Point mutations in a minibinder against a YubB domain protein

The target is a YubB ferredoxin-like domain-containing protein from Sphingomonadales.

Target sequence: MSYDLMVFDPVAAPHERAAFLEWYHQQAEWSEGHNYSDPANTTPALAAWYEAMRLTYPNMNGPNAVTDEEMLEPGVEDRLGDYSIGHHVIYAAFSWSEAENVYPLVRALAVKYGVGFYDVSGDEGDGEIYFPGDELKPESQGAWRSISRQFKELDNE

Starting minibinder sequence: GIINRELRRIRNEVEDELFDLYGLDFIEAKIMHFIDPDTGRPYYRVTAKVLLPGVPYEDRLYAIFIIKGVDDPEELKEVVYDLVADLIEENR

Predicted structure:
Amino acid sequence: MSYDLMVFDPVAAPHERAAFLEWYHQQAEWSEGHNYSDPANTTPALAAWYEAMRLTYPNMNGPNAVTDEEMLEPGVEDRLGDYSIGHHVIYAAFSWSEAENVYPLVRALAVKYGVGFYDVSGDEGDGEIYFPGDELKPESQGAWRSISRQFKELDNE
Amino acid sequence: GIINRELRRIRNEVEDELFDLYGLDFIEAKIMHFIDPDTGRPYYRVTAKVLLPGVPYEDRLYAIFIIKGVDDPEELKEVVYDLVADLIEENR
């Protein structure tokens, strides 16, 4: 099971939470008719977010993905992102051991590039939905932080 | 080679099916697509982490599998499923 986050085009997404979740489920049917690997298929803002993100969390598969040689470097396997690039969303899967690190980075870059953010892995659909111009929730309130810390501490033993 | 969206679908299906079948506490079965620079042919690296029911996370199962000569997404799913299931069966 992966720790999943999404960034999105705020113009394309409904602001009301119930409508947003319906829209998200439609996006997650992956029905756009392309391979979801090419940042040219998304908005310029989302593509910019992706290019910044992959400098820290390299793409597991697809164009400019990590090489098998890079996979041998300490910690690289845990710092991969599995990015699905759609017209209006980028859905990204990460290792749970990285959730404490990846969540604030995804949020910070969403603010920087003016894109929306949805914490897909939030319990029972309670995950944060952020639109540009919103006030950010304090990072200490994320339930994922406790889960990520538990896994990270055990991996270090 | 098998495209990225199919790899994600296969991973999700394998993870969900084995999680439910064995009542696992955790499963991660990453599938990575590479090209062998010597032959130009695709191969897949699967990294599996599995936590059996009631087992401490420090005792999780960990394995790496290399899969070659598979061009069909449903064949890849079958191979990945069987490898991870065998890992679970050998250690339960």

Every structure here is predicted by computer, and every outcome is calculated from the modelled interface rather than measured.

As a result of p.Tyr57Ile in the starting binder, predicted affinity holds. Binder Tyr57 sits in a loop and rests against target Phe151, Leu154 and Asp155. The smaller isoleucine keeps Phe151 and trades the others for target Gln150. New contacts elsewhere, including binder Phe26 against target Trp96, may offset the loss of the ring. The starting design remains the best so far.

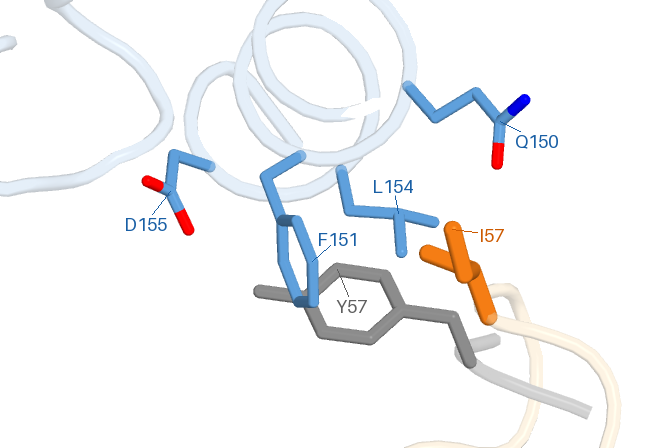
Binder p.Tyr57Ile, with the old side chain in gray, the new one in orange, and target Gln150, Phe151, Leu154 and Asp155 in blue. Here and below, any dashes link polar atoms that lie close in one sampled model; the text goes by what most predictions agree on, which may be fewer bonds.

Compared with the best design so far, p.Phe34Met produces equivalent predicted binding. On the binder's first strand, methionine lies against target Thr67 and Asp68 just as phenylalanine does. Both side chains are nonpolar, so presumably neither makes much use of these polar neighbours. The mutation is not kept.

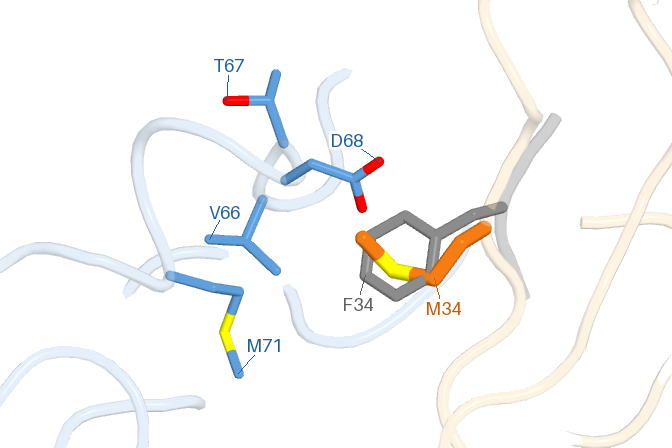
Binder p.Phe34Met beside target Val66, Thr67, Asp68 and Met71.

With p.Arg60Ile, the binder is predicted to grip the target about as well as before. The arginine, in a binder loop, only grazes target Asp155, whereas isoleucine settles against target Phe151. A nonpolar side chain suits an aromatic ring, but the added contact brings no clear benefit, and the arginine stays.

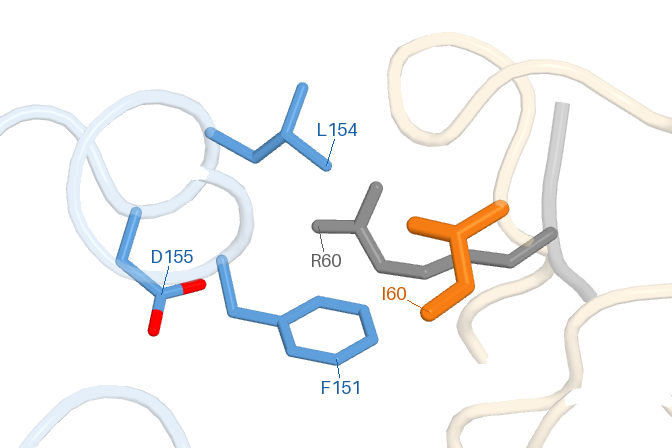
Binder p.Arg60Ile with target Phe151, Leu154 and Asp155.

The p.Phe34Arg variant is classed as affinity-enhancing in the prediction. Where phenylalanine simply leans on target Thr67 and Asp68, arginine forms a salt bridge with Asp68 and hydrogen bonds to the backbone of target Met60 and Val66. Since methionine makes no difference here, the likely explanation is arginine's positively charged tip, which can serve both a carboxylate and backbone carbonyls. This variant becomes the best design so far.

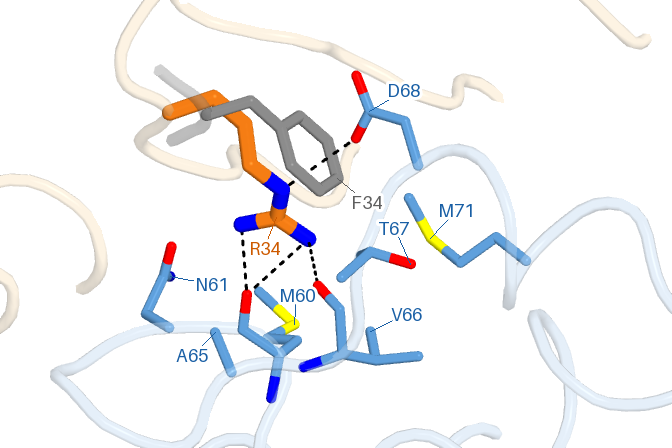
Binder p.Phe34Arg among target residues including Met60, Val66, Thr67 and Asp68.

According to the prediction, p.Met32Ser makes the binder worse at holding the target. Binder Met32, on the first strand, nestles against target Met60 and Met71, while the short serine only brushes target Met60 and Asn61. Hydrogen bonds from binder Arg34 to the target Met60 backbone and from binder Thr47 to target Glu77 also disappear. This patch seems to need nonpolar bulk, and Met32 is retained.

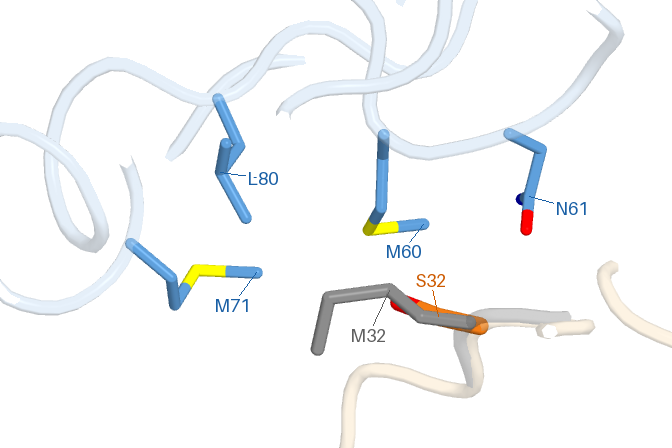
Binder p.Met32Ser with target Met60, Asn61, Met71 and Leu80.

In this model, p.Glu15Asp appears to leave the binder no better or worse at binding. In the best design so far, Glu15 on the binder's first helix makes only glancing contact with target Met1 and Ser2. Aspartate hydrogen bonds to the Met1 backbone, but the backbone of binder Ile31 loses its bond to target Asn61. The changes may cancel, and the mutation is dropped.

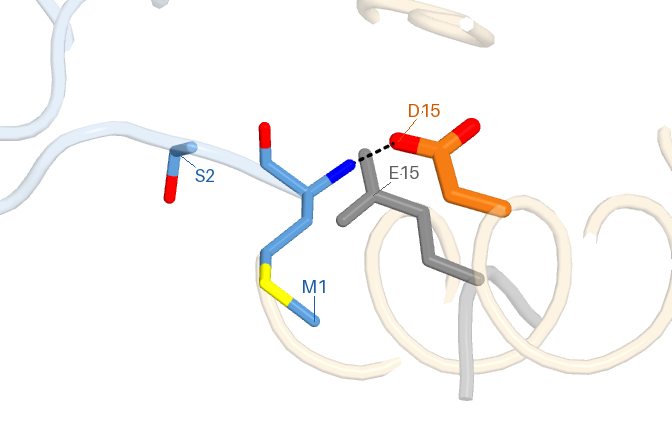
Binder p.Glu15Asp next to target Met1 and Ser2.

As a result of p.Lys30Arg, computed affinity decreases. Lys30, on the binder's first strand, lies along target Met60, hydrogen bonds to target Ser95 and the Glu77 backbone, and forms a salt bridge with Glu77. Arginine keeps the Met60 and backbone contacts and adds a bond to the target Leu80 backbone, but gives up Ser95 and the salt bridge. The charge is unchanged, so the broader tip is probably a poorer fit. Lysine stays.

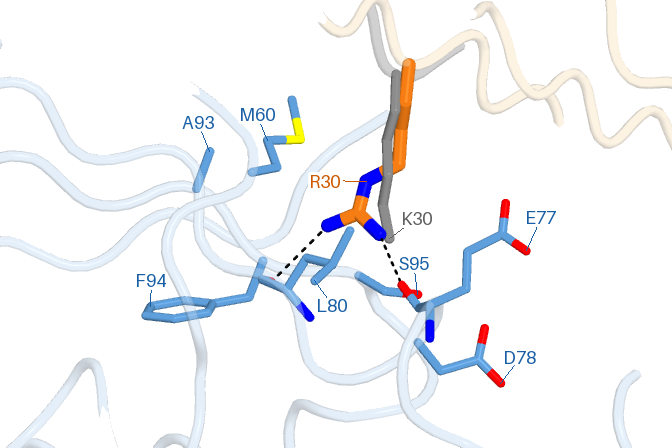
Binder p.Lys30Arg among target residues including Met60, Glu77, Leu80 and Ser95.

Set against the best design so far, p.Tyr57Glu produces looser predicted binding. Binder Tyr57 touches target Phe151 and Asp155 and bonds to Asp155 through its own backbone, whereas glutamate finds no lasting contact. Binder Lys30 and Lys49 also lose their salt bridges to target Glu77. A carboxylate is plausibly a poor partner for an aromatic ring with an acidic neighbour, a problem the uncharged isoleucine does not face. The tyrosine is kept.

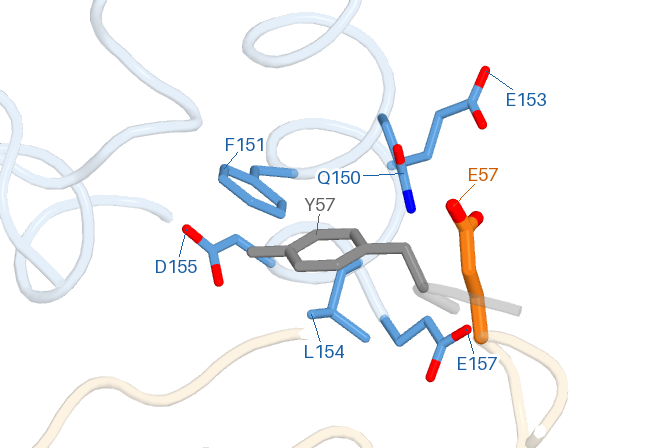
Binder p.Tyr57Glu near target residues including Phe151, Glu153, Leu154 and Asp155.

With p.Lys49Arg, the binder is expected to grip the target less well. From the binder's second strand, either side chain forms salt bridges with target Glu77 and Asp78, so the direct contacts do not explain the result. Nearby, Glu77 loses its salt bridge to binder Lys30 and gains a hydrogen bond from binder Tyr62, which may be an unfavorable exchange. The mutation is not carried forward.

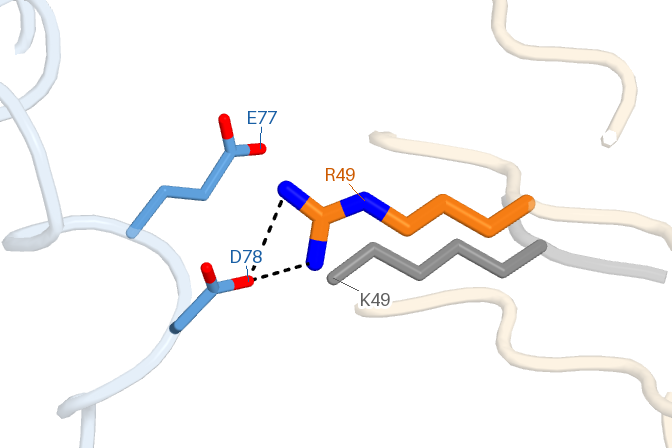
Binder p.Lys49Arg with target Glu77 and Asp78.

For p.Ile27Val, the computed classification is affinity-neutral. This residue on the binder's first strand makes a backbone-to-backbone hydrogen bond with target Met1, and valine preserves it. Both side chains are beta-branched and comfortable in strands, which probably explains why the swap matters so little. Ile27 remains.

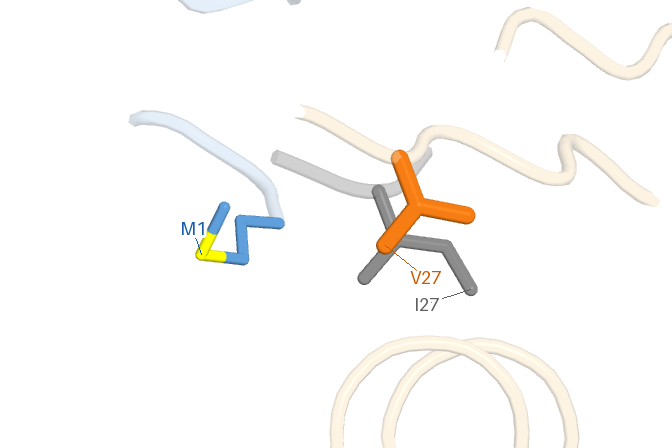
Binder p.Ile27Val beside target Met1.

The prediction indicates that p.Pro56Asn makes the binder no better or worse at holding the target. The proline, in a binder loop, touches target Glu157, while asparagine has no consistent partner. Elsewhere, binder Arg5 gains a hydrogen bond to the target Trp30 backbone. Contact with the very end of the target chain may be worth little. The best design so far is unchanged.

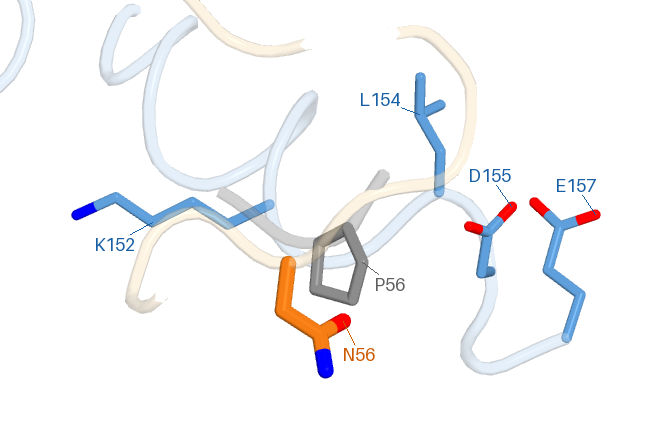
Binder p.Pro56Asn with target Lys152, Leu154, Asp155 and Glu157.

As modelled, p.Arg5Pro appears to leave the binder better at binding the target. Near the start of the binder's first helix, proline keeps arginine's contacts with target Trp30 and Tyr36 and adds target Ser84. Binder Asn4 changes partners, bonding to the backbone of target Asn35 and Tyr36 instead of to Asn61 and Asp82, and binder Arg8 loses its salt bridge to Asp82. Proline is well tolerated in a helix's first turn and sits well against aromatic rings, so it may steady this end of the binder. It joins Arg34 in the new best design so far.

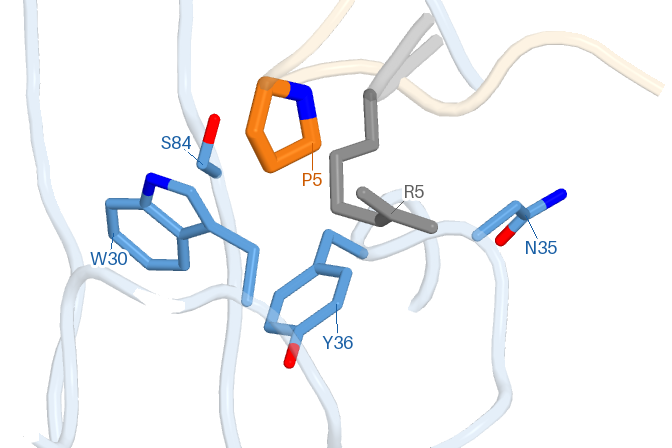
Binder p.Arg5Pro with target Trp30, Asn35, Tyr36 and Ser84.

As a result of p.Ile3Thr, predicted affinity increases. In the binder's opening loop, isoleucine touches target Asn35 and Tyr36, and threonine touches only Asn35. A small polar residue may suit this spot, although the local contacts do not account for the gain. Farther away, binder Phe19, Phe26 and Leu51 come to rest against target Met1, Trp96 and Leu154 respectively, suggesting a subtle change in how the binder sits. Thr3 is carried forward with Pro5 and Arg34.

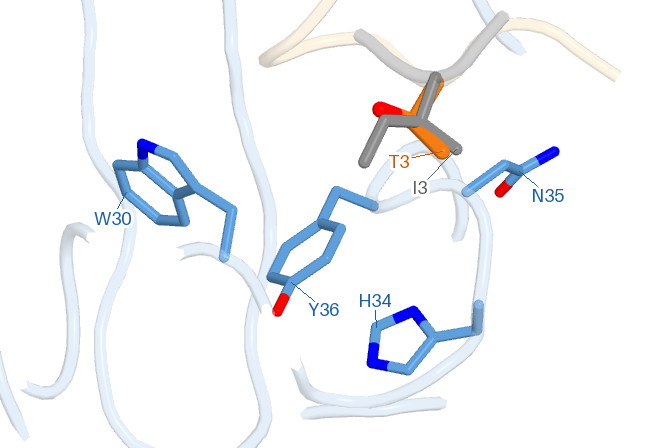
Binder p.Ile3Thr near target Trp30, His34, Asn35 and Tyr36.

Compared with the best design so far, p.Pro5Met produces far looser predicted binding. Methionine reaches the same target residues as proline: Trp30, Tyr36 and Ser84. However, binder Thr3 lets go of target Asn35, and binder Asn4 loses its bonds to the backbone of Asn35 and Tyr36. A different bond from Asn4 to Asn35 and renewed pairing of binder Arg8 with target Asp82 do not make up for this. The result suggests that proline's value lies in shaping the backbone around it, which neither methionine nor arginine reproduces. Pro5 stays.

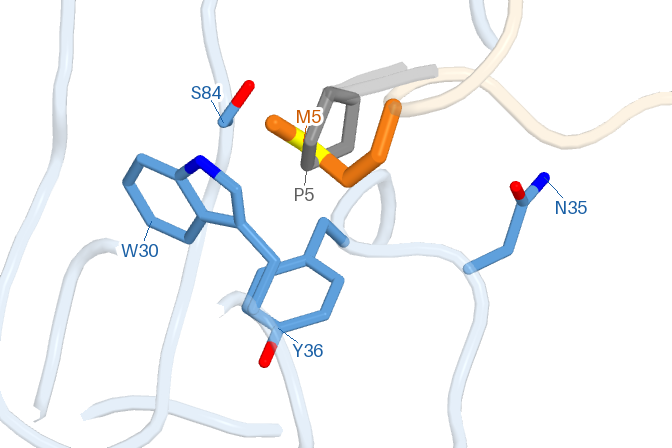
Binder p.Pro5Met with target Trp30, Asn35, Tyr36 and Ser84.

With p.Arg45Asn, the binder's modelled grip is about the same. Arg45, on the binder's second strand, forms a salt bridge with target Asp68 and lies against target Met71. Asparagine loses Met71 but still reaches Asp68 with a hydrogen bond. Among other shifts, binder Lys30 regains its salt bridge to target Glu77. A neutral polar group may suffice here because binder Arg34 already supplies charge to Asp68. The mutation is not adopted.

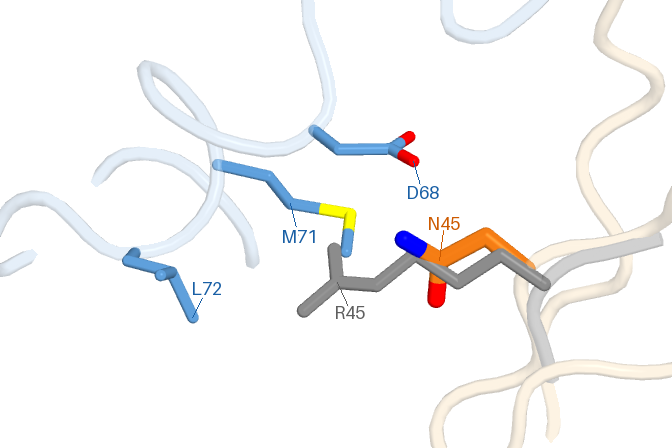
Binder p.Arg45Asn beside target Asp68, Met71 and Leu72.

Made now in the best design so far, p.Tyr57Ile is classed as affinity-reducing in the prediction. Tyrosine rests against target Phe151 and Asp155, while isoleucine shifts to target Leu154 and Glu157. Binder Lys49 and Arg60 gain polar contacts nearby, but binder Phe26 leaves target Trp96, and binder Arg11 loses target Ser2 and Asp82. The same mutation is neutral in the starting design, where isoleucine keeps Phe151 and the Trp96 contact is gained, so its cost seems to depend on the rest of the interface. Tyr57 is retained.

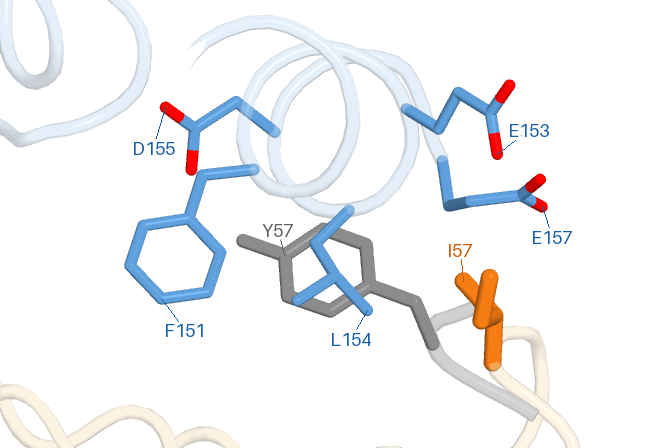
Binder p.Tyr57Ile with target Phe151, Glu153, Leu154, Asp155 and Glu157.

According to the prediction, p.Glu28Tyr weakens the binder's hold on the target. Glu28, on the binder's first strand, sits near the like charge of target Asp78 but hydrogen bonds to target Ser95. Tyrosine removes that repulsion and touches target Met1, Ser2 and Ser95, yet Ser95 loses its hydrogen bonds to both this position and binder Lys30. Those bonds may matter more than the added surface, and the glutamate is kept.

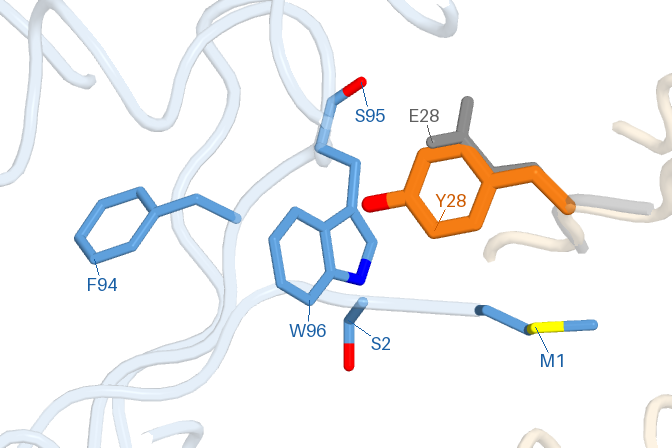
Binder p.Glu28Tyr with target Met1, Ser2, Phe94, Ser95 and Trp96.

The best design overall carries p.Ile3Thr, p.Arg5Pro and p.Phe34Arg. It is predicted to bind far better than the starting design, and its interface is modelled with confidence.

Final sequence: GITNPELRRIRNEVEDELFDLYGLDFIEAKIMHRIDPDTGRPYYRVTAKVLLPGVPYEDRLYAIFIIKGVDDPEELKEVVYDLVADLIEENR

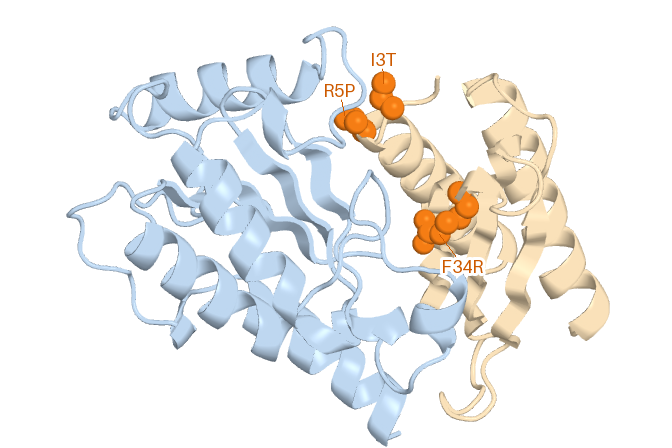
The final complex, with the target in pale blue, the binder in pale orange, and binder Thr3, Pro5 and Arg34 side chains as orange spheres.

Against this target, the predictions favor a binder whose first helix carries Pro5 against target Trp30 and Tyr36, with Asn4 bonding to the target backbone and the small, polar Thr3 just before it. On the binder's strands, they favor the long nonpolar Met32 against target Met60 and Met71, and the positively charged Arg34 reaching target Asp68 and the nearby backbone. Near target Glu77 and Asp78, lysine is preferred at binder positions 30 and 49, with binder Glu28 and Lys30 hydrogen bonding to target Ser95. The aromatic binder Tyr57 is the most dependable of the residues tried there against target Phe151.

Binder positions 15, 27, 45, 56 and 60 each tolerate the substitution tried, without predicted gain. The predictions argue against replacing binder Pro5 with a flexible residue, shrinking Met32 to a small polar one, placing an acid at position 57 or a bulky ring at position 28, and assuming that arginine can stand in for lysine.